# Changing a minibinder against a SET domain methyltransferase

A protein surface that mixes charged groups, aromatic rings and loops poses an awkward chemical problem. Covering its nonpolar parts releases water, which is favorable, but every polar group buried along the way needs a new partner. A binder has to meet both demands with one shape.

The target here is a SET domain-containing protein-lysine N-methyltransferase from Saprospirales, and the binder is a 64-residue minibinder. Nothing below is measured: all structures and outcomes are computed.

Target sequence: MSLQQAPIFVAYSEVHGKGVFAGRDIEVGEVIEVCPIILFPKDQLADVRKTVLDDYYFDWGEHGEWFAFCMGYGSFYNHSYEPNAEYGMDFDAQTIDFYCIKPIAAGDEILINYNGEADNKEIVWFMK

Starting binder: MRLTWDEKLKGLRLLEKRLEKMGASEEARRDAREAGKNPDAMFEFRRKYFKSNLAFLAELRELQ

Folding the sequences together gives this model.
């Protein structure tokens, strides 16, 4: 079997706006998408924040000095507290990688938890 | 898709109420109140308490 990226597509979502959907069944552990990024430094953030792009960047690293636009479909994955996918940053490759954590049927929306914990609907970080 | 400033403020006020009900720290509740004063204050709040801007916006939408 060839090593191919899972087919995915963008369509309007019941969650909100556009979303990313599975074009075939996707199994746990499969890499869904490897998204290269465009980095920008903190001193460009004020300009970015004047545009619609303010809603789409990721923090890149823990020091607040770098930010990233995720290419491919990386900015279209919608949020859920019951996600079927997860993402991680590869700082060496400068990619954001999306991978399956629960079986996703063809036609189902691919959802991630931007707050980190897959099943937690509470905002526990506020308690610290 | 995109939240307007007024929609962000509405979500933030709902978040403030949830923080009070959850017994969040005085610092977190104060910071949430301050976040509504201007876009820079809101940015600093989301940087301190959320993993990403996407996580912050998702939470504000969920509260509405």
């Amino acid at each position: 079997m060839s090593l191919q990226q899972a087919p995915i597509f963008v369509a309007y979502s019941e969650v909100h706006g556009k979303g990313v959907f599975a074009g075939r069944d996707i199994e746990v552990g499969e890499v869904i998408e490897v998204c290269p990024i465009i980095l920008f430094p903190k001193d460009q953030l004020a300009d970015v924040r004047k545009t619609v792009l303010d809603d789409y960047y990721f923090d890149w690293g823990e020091h607040g000095e770098w930010f990233a636009f995720c290419m491919g479909y990386g900015s279209f994955y919608n949020h859920s507290y019951e996600p079927n996918a997860e993402y991680g940053m590869d700082f060496d490759a400068q990619t954001i990688d999306f991978y399956c954590i629960k079986p996703i049927a063809a036609g189902d929306e691919i959802l991630i938890n931007y707050n980190g914990e897959a099943d937690n609907k509470e905002i526990v970080w506020f308690m610290k | 898709m995109r939240l307007t400033w007024d929609e962000k403020l509405k979500g933030l006020r709902l978040l403030e109420k949830r923080l009070e009900k959850m017994g969040a720290s005085e610092e977190a509740r104060r910071d949430a109140r301050e976040a509504g004063k201007n876009p820079d204050a809101m940015f600093e709040f989301r940087r301190k308490y959320f993993k990403s801007n996407l996580a912050f916006l998702a939470e504000l939408r969920e509260l509405q």

Each design is made from the best design so far and compared with it. Changes are always to binder residues. The starting binder has no reliably modelled position on the target.

## Design 1: Arg2→Ser

Does Arg2→Ser improve or worsen predicted binding?

Prediction: neither; it looks neutral. A long, positive side chain in the binder's opening loop becomes small and uncharged. Neither version settles on the target, so there are no contacts to compare, and Arg2 stays.

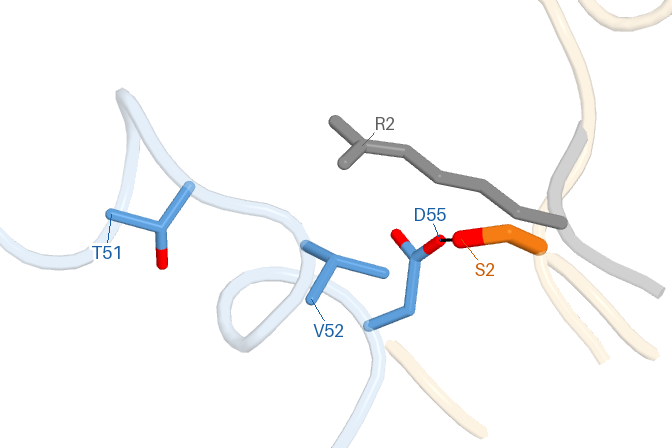
Arg2→Ser with target Thr51, Val52 and Asp55, showing the old side chain in gray, the new one in orange and target residues in blue. Only one of the repeated predictions is pictured each time, with dashes for its possible hydrogen bonds; the text follows the consensus of the predictions, so the two can differ.

## Design 2: Leu19→Phe

Does Leu19→Phe push the computed affinity up or down?

Prediction: neither direction, it seems. The aromatic ring adds nonpolar bulk to the binder's first helix, but the placement remains uncertain. Leu19 stays.

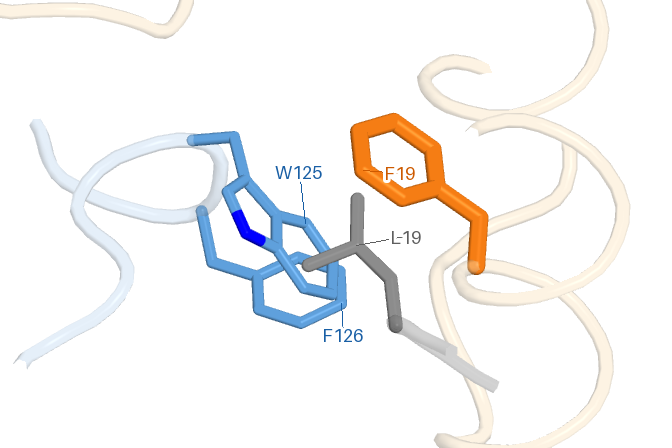
Leu19→Phe with target Trp125 and Phe126.

## Design 3: Tyr49→Leu + Phe50→Met

Does Tyr49→Leu + Phe50→Met improve modelled binding?

Prediction: no, it makes binding worse. The pair removes aromatic rings from the binder's third helix and the following loop. Without a dependable pose, the cost cannot be traced to either change. Both are dropped.

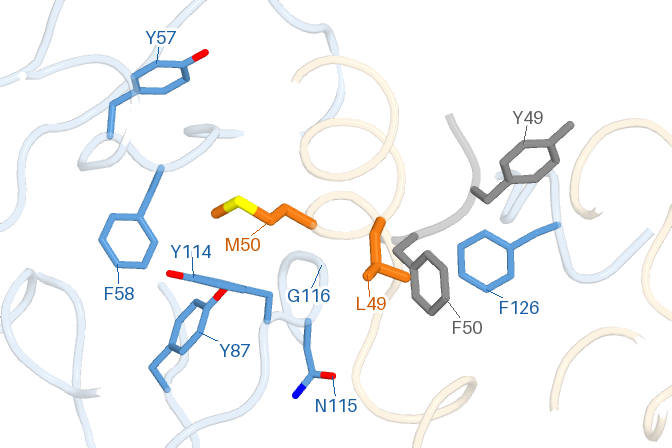
Tyr49→Leu + Phe50→Met with target Tyr57, Tyr114 and Phe126, the old binder laid onto the new pose.

## Design 4: Glu59→Leu

Would the binder be expected to bind better or worse after Glu59→Leu?

Prediction: neither, it should be similar. Trading a negative charge for a hydrocarbon in the fourth helix leaves the binding mode unresolved. The change is not kept.

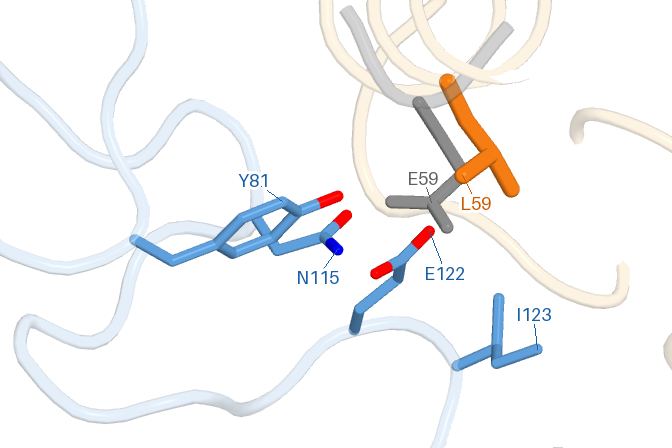
Glu59→Leu with target Tyr81, Asn115 and Ile123.

## Design 5: Arg18→Gln + Lys51→Val

Does Arg18→Gln + Lys51→Val give the target a stronger predicted partner?

Prediction: no, an equivalent one. The binder loses positive charge from its first helix and from the loop after its third, and still has no defined interface. Neither change is kept.

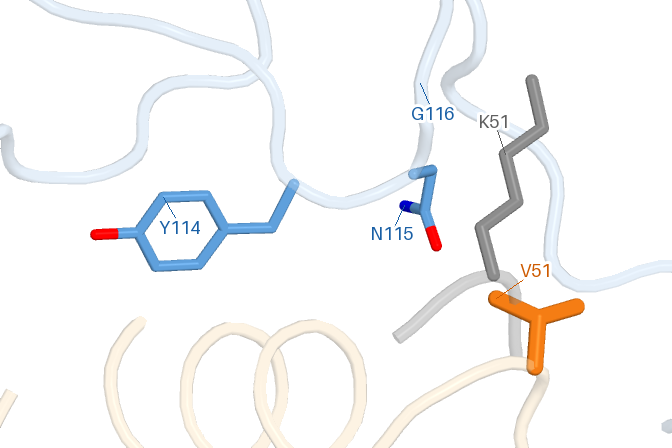
Lys51→Val with target Tyr114, Asn115 and Gly116.

## Design 6: Glu62→Gln

Is modelled binding improved or worsened by Glu62→Gln?

Prediction: neither; it looks neutral. The amide preserves the shape of this fourth-helix side chain while removing its charge. No clear pose emerges, and Glu62 stays.

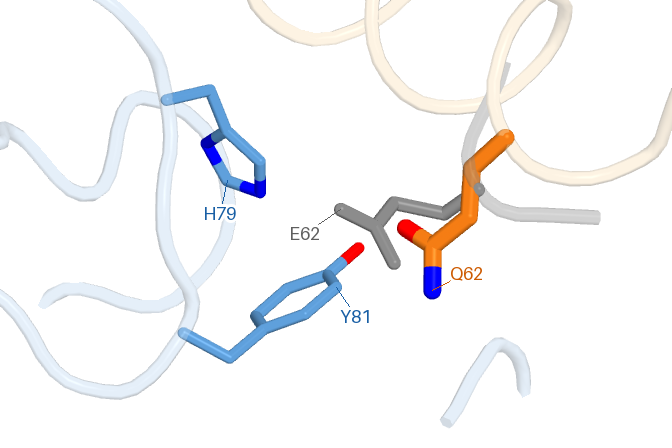
Glu62→Gln with target His79 and Tyr81.

## Design 7: Ser25→Tyr + Ala55→Tyr

Which way does Ser25→Tyr + Ala55→Tyr move the expected affinity?

Prediction: down. Large rings replace small side chains in a binder loop and the fourth helix. Crowding is conceivable, but no trustworthy contacts show it. Both changes are dropped.

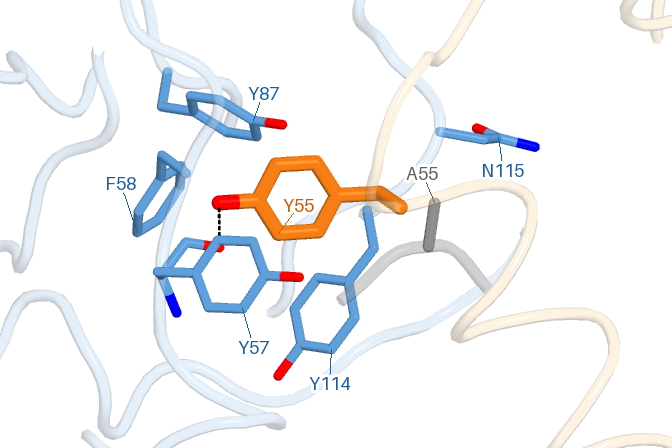
Ala55→Tyr with target Tyr57, Phe58, Tyr114 and Asn115.

## Design 8: Asp40→Glu + Leu57→Ile

Does Asp40→Glu + Leu57→Ile improve predicted binding?

Prediction: no, it makes binding worse. Both changes are conservative, lengthening an acid in the third helix and moving a branch in the fourth. The uncertain placement offers no explanation, and the pair is discarded.

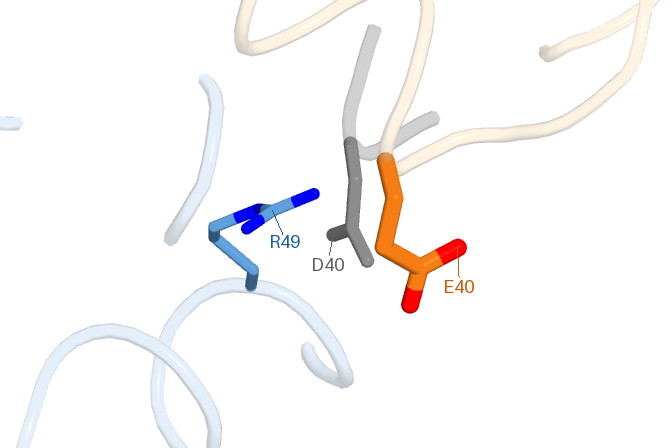
Asp40→Glu with target Arg49.

## Design 9: Leu54→Tyr + Glu59→Phe

Should the binder bind better or worse after Leu54→Tyr + Glu59→Phe?

Prediction: neither, it should be similar. Extra aromatic surface on the fourth helix does not anchor the binder. The starting sequence remains the best design so far.

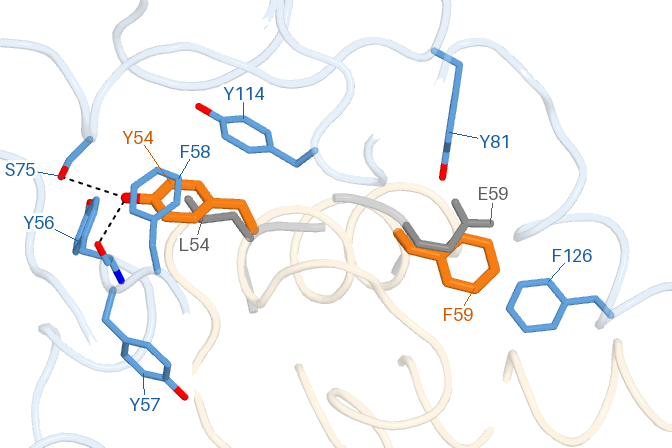
Leu54→Tyr + Glu59→Phe with target Tyr56, Phe58, Tyr81 and Tyr114.

## Design 10: Asn53→Gln

Does Asn53→Gln give the target a stronger modelled partner?

Prediction: yes, a stronger partner. The binder now takes a definite position. Gln53, in its fourth helix, hydrogen-bonds to the backbone and side chain of target Asp54 and rests against target Tyr57, while its own backbone bonds to target Asp59.

Glutamine carries the same amide as asparagine, one carbon farther out. That reach plausibly helps it meet this acidic patch. Gln53 is carried forward.

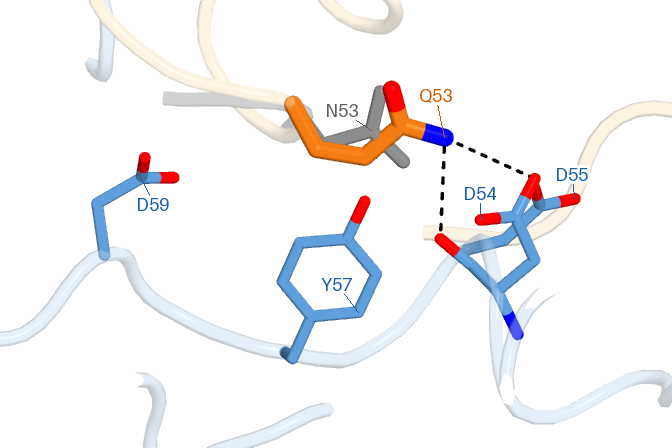
Asn53→Gln with target Asp54, Asp55, Tyr57 and Asp59.

## Design 11: Met1→Gly + Gln53→Asn

Does Met1→Gly + Gln53→Asn improve or worsen computed binding?

Prediction: it worsens it. At the binder's tip, Met1 makes a backbone hydrogen bond with target Asp55 and lies against target His79 and Tyr114; glycine only grazes target Asp55 and Tyr56. Binder Asn53 still reaches the target's Asp54 backbone and Tyr57, but loses the bonds to the Asp54 side chain and Asp59.

Either change could be responsible, despite some new packing elsewhere. Both are dropped.

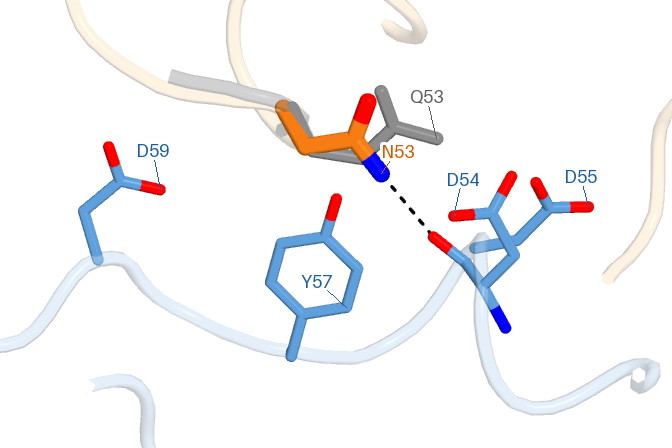
Gln53→Asn with target Asp54, Asp55, Tyr57 and Asp59.

## Design 12: Phe43→Arg + Ser52→Asn

Does Phe43→Arg + Ser52→Asn push predicted affinity up or down?

Prediction: down. Beforehand, binder Phe43 in the third helix leans on target Leu45 and Arg49, and binder Ser52 in the following loop touches target Asp59. Afterward, the pose is no longer reliable. Arginine may be repelled by target Arg49, or asparagine may fit the loop poorly. Neither is kept.

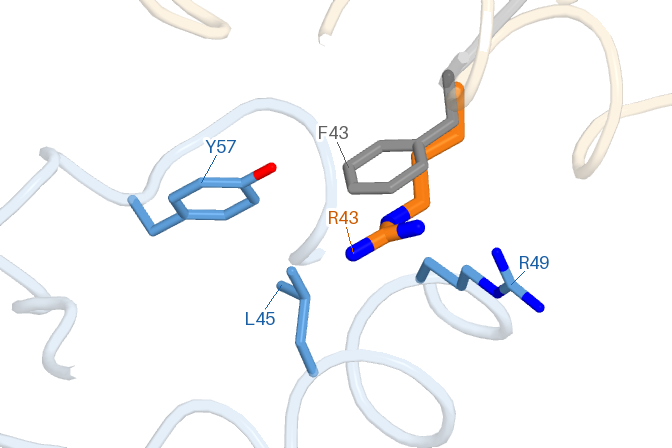
Phe43→Arg with target Leu45, Arg49 and Tyr57.

## Design 13: Glu59→Leu

With Gln53 now in the binder, does Glu59→Leu improve modelled binding?

Prediction: no, it makes binding worse. Binder Glu59 hydrogen-bonds to target Tyr81 and touches target Ile123. Leucine cannot make that bond and lies against target Phe126 and Met127 instead. Elsewhere, binder Arg2 loses its backbone bond to target His16.

In this pose, the new nonpolar contacts apparently fail to repay the polar losses. Glu59 stays.

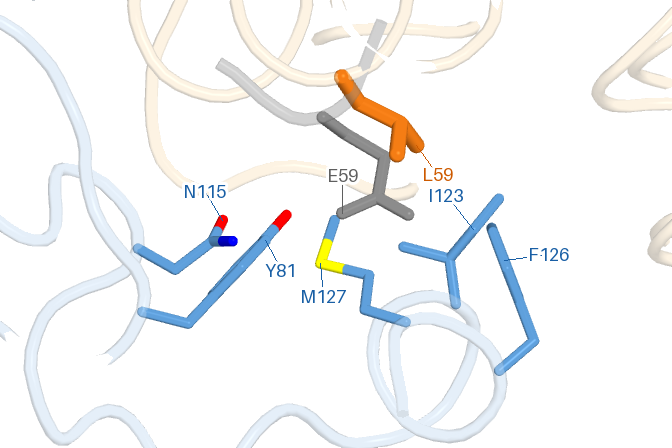
Glu59→Leu with target Tyr81, Ile123, Phe126 and Met127.

## Design 14: Arg2→Ser + Leu3→Pro

Is the binder expected to bind better or worse after Arg2→Ser + Leu3→Pro?

Prediction: better. The pose shifts, and the binder's opening loop changes partners. Arg2's contacts with target His16, Val52 and Tyr56 give way to Ser2 brushing target Arg49, Lys50 and Thr51. Binder Leu3's backbone bond to target Asp55 disappears, but Pro3 nestles against target Thr51 and Val52, and binder Thr4 now hydrogen-bonds to that aspartate.

Proline may stiffen the loop in a useful shape. However, Ser2 has been tried alone only in an unanchored binder, so the credit stays shared. Both are carried forward.

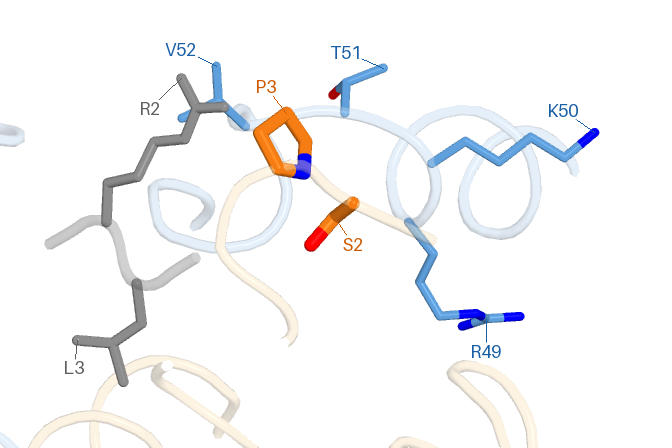
Arg2→Ser + Leu3→Pro with target Arg49, Lys50, Thr51 and Val52, the old binder laid onto the new pose.

## Design 15: Phe50→Leu + Leu54→Phe

Does Phe50→Leu + Leu54→Phe offer the target a stronger predicted partner?

Prediction: no, a far weaker one. Binder loop position 50 keeps touching target Trp125 and adds target Asn115. In the fourth helix, Leu54 sits among target Tyr57, Phe58 and Tyr114; phenylalanine exchanges Tyr57 for target Tyr56 and Ser75.

The pose shifts and new polar contacts form, but binder Pro3 leaves target Val52 and binder Thr4 leaves target Asp55. The repacking may be pulling the opening loop out of place, though neither change is isolated. Both are dropped.

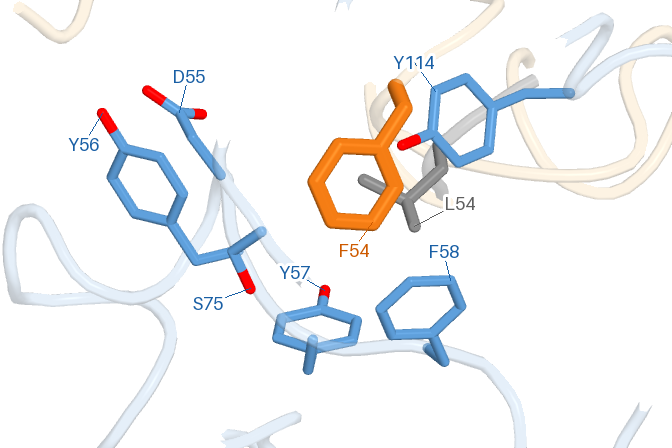
Leu54→Phe with target Tyr56, Tyr57, Phe58, Ser75 and Tyr114.

## Design 16: Ser52→Gly

Does Ser52→Gly improve or worsen expected binding?

Prediction: it worsens it greatly. Binder Ser52 touches target Asp59, and with glycine the whole binder loses its settled position. One modest contact hardly explains this. Serine may help shape the turn into the fourth helix, which would also fit the decline with asparagine in design 12. Ser52 stays.

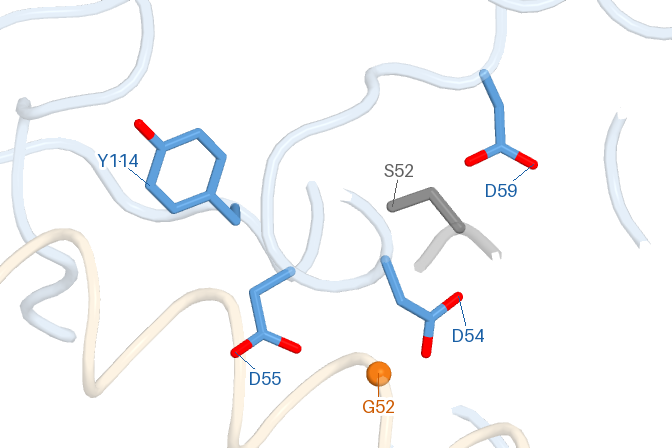
Ser52→Gly with target Asp54, Asp55, Asp59 and Tyr114, the variant laid onto the earlier design's pose.

## Design 17: Leu57→Ile

Does Leu57→Ile move computed affinity up or down?

Prediction: up. Both side chains rest on target Asp55 from the fourth helix, so the local contact does not explain the gain. Elsewhere, binder Ser2 forms a backbone bond with target Arg49, binder Phe43 reaches target Phe67, and the backbone of binder Lys51 bonds to target Asn115, while some other packing is lost.

Isoleucine's branch may subtly reseat the binder. Design 8 fares worse with the same change, but it also carries Glu40 and has no settled pose. Ile57 is carried forward.

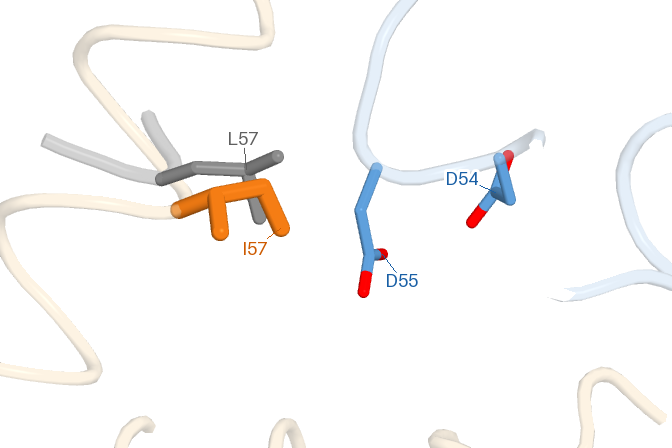
Leu57→Ile with target Asp54 and Asp55.

## Design 18: Phe43→Tyr + Glu59→Leu

Does Phe43→Tyr + Glu59→Leu improve predicted binding?

Prediction: yes. Binder Tyr43 preserves the ring's packing against target Leu45, Arg49 and Phe67. Binder Glu59 by now only skims target Tyr81, and leucine just brushes target Ile123. Binder Arg46 gains a hydrogen bond to target Tyr57, while binder Tyr49 leaves target Trp125.

Unlike in design 13, Glu59 has no hydrogen bond to lose, so replacing it may cost little. Which change brings the gain is unclear. Both are carried forward.

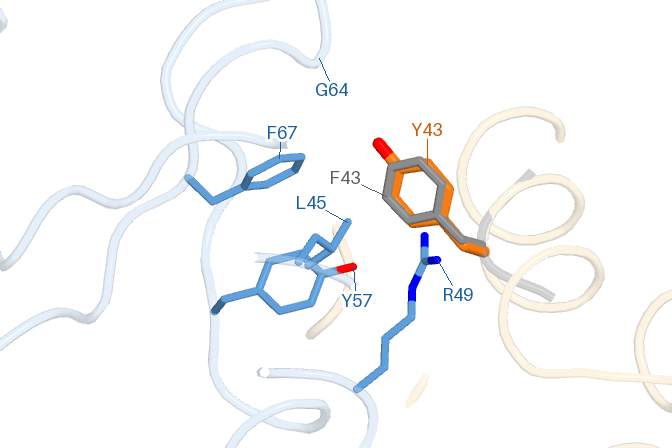
Phe43→Tyr with target Leu45, Arg49, Tyr57, Gly64 and Phe67.

## Design 19: Lys48→Asp

Would modelled binding be better or worse after Lys48→Asp?

Prediction: much worse, apparently. Binder Lys48 has no lasting contact with the target, yet aspartate leaves the pose unresolved. No lost contact explains this. Aspartate may destabilize the third helix, or the charge reversal may suit an acid-rich site poorly. Lys48 stays.

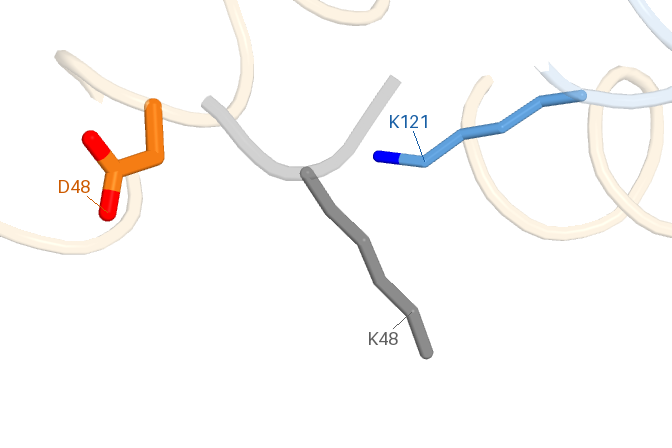
Lys48→Asp with target Lys121, the variant laid onto the earlier design's pose.

## The best design

Design 18 is the best overall, with a confidently modelled interface and far better predicted binding than the start. It carries Arg2→Ser + Leu3→Pro + Phe43→Tyr + Asn53→Gln + Leu57→Ile + Glu59→Leu.

Final binder: MSPTWDEKLKGLRLLEKRLEKMGASEEARRDAREAGKNPDAMYEFRRKYFKSQLAFIALLRELQ

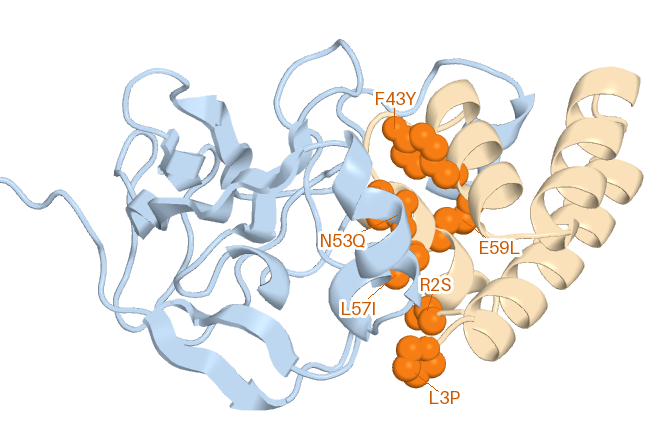
The whole final complex, with the target in pale blue, the binder in pale orange and side chains that differ from the start as orange spheres.

## What this target wants from a binder

The predictions favor positive and hydrogen-bonding groups facing the target's acids. In the final model, binder Lys8 forms salt bridges with target Asp54 and Asp55, binder Arg61 with target Asp55, and binder Arg46 and Arg47 with target Asp59. Conversely, binder Asp40 pairs with target Arg49. None of these binder residues is tested alone. The clearest single changes are Gln53, whose long amide meets the target's Asp54 backbone and Tyr57, and the branched Ile57 against target Asp55.

Around this polar center, the models favor fitted nonpolar contacts: an aromatic ring at binder position 43 against target Leu45, Arg49 and Phe67, and binder Leu54 among target Tyr56, Phe58 and Tyr114. The binder's Ser2, Pro3 and Thr4 hold the target's stretch from Arg49 to Asp55, while binder Ser52 bonds to the backbone of target Tyr114.

The predictions argue against glycine at binder position 52 and aspartate at 48. They also disfavor arginine at 43, tyrosine at 55, phenylalanine at 54 and removing the rings at 49 and 50, though only as parts of paired changes. Binder position 59 depends on context: leucine is disfavored where it displaces a glutamate hydrogen bond, but appears acceptable once that bond is gone.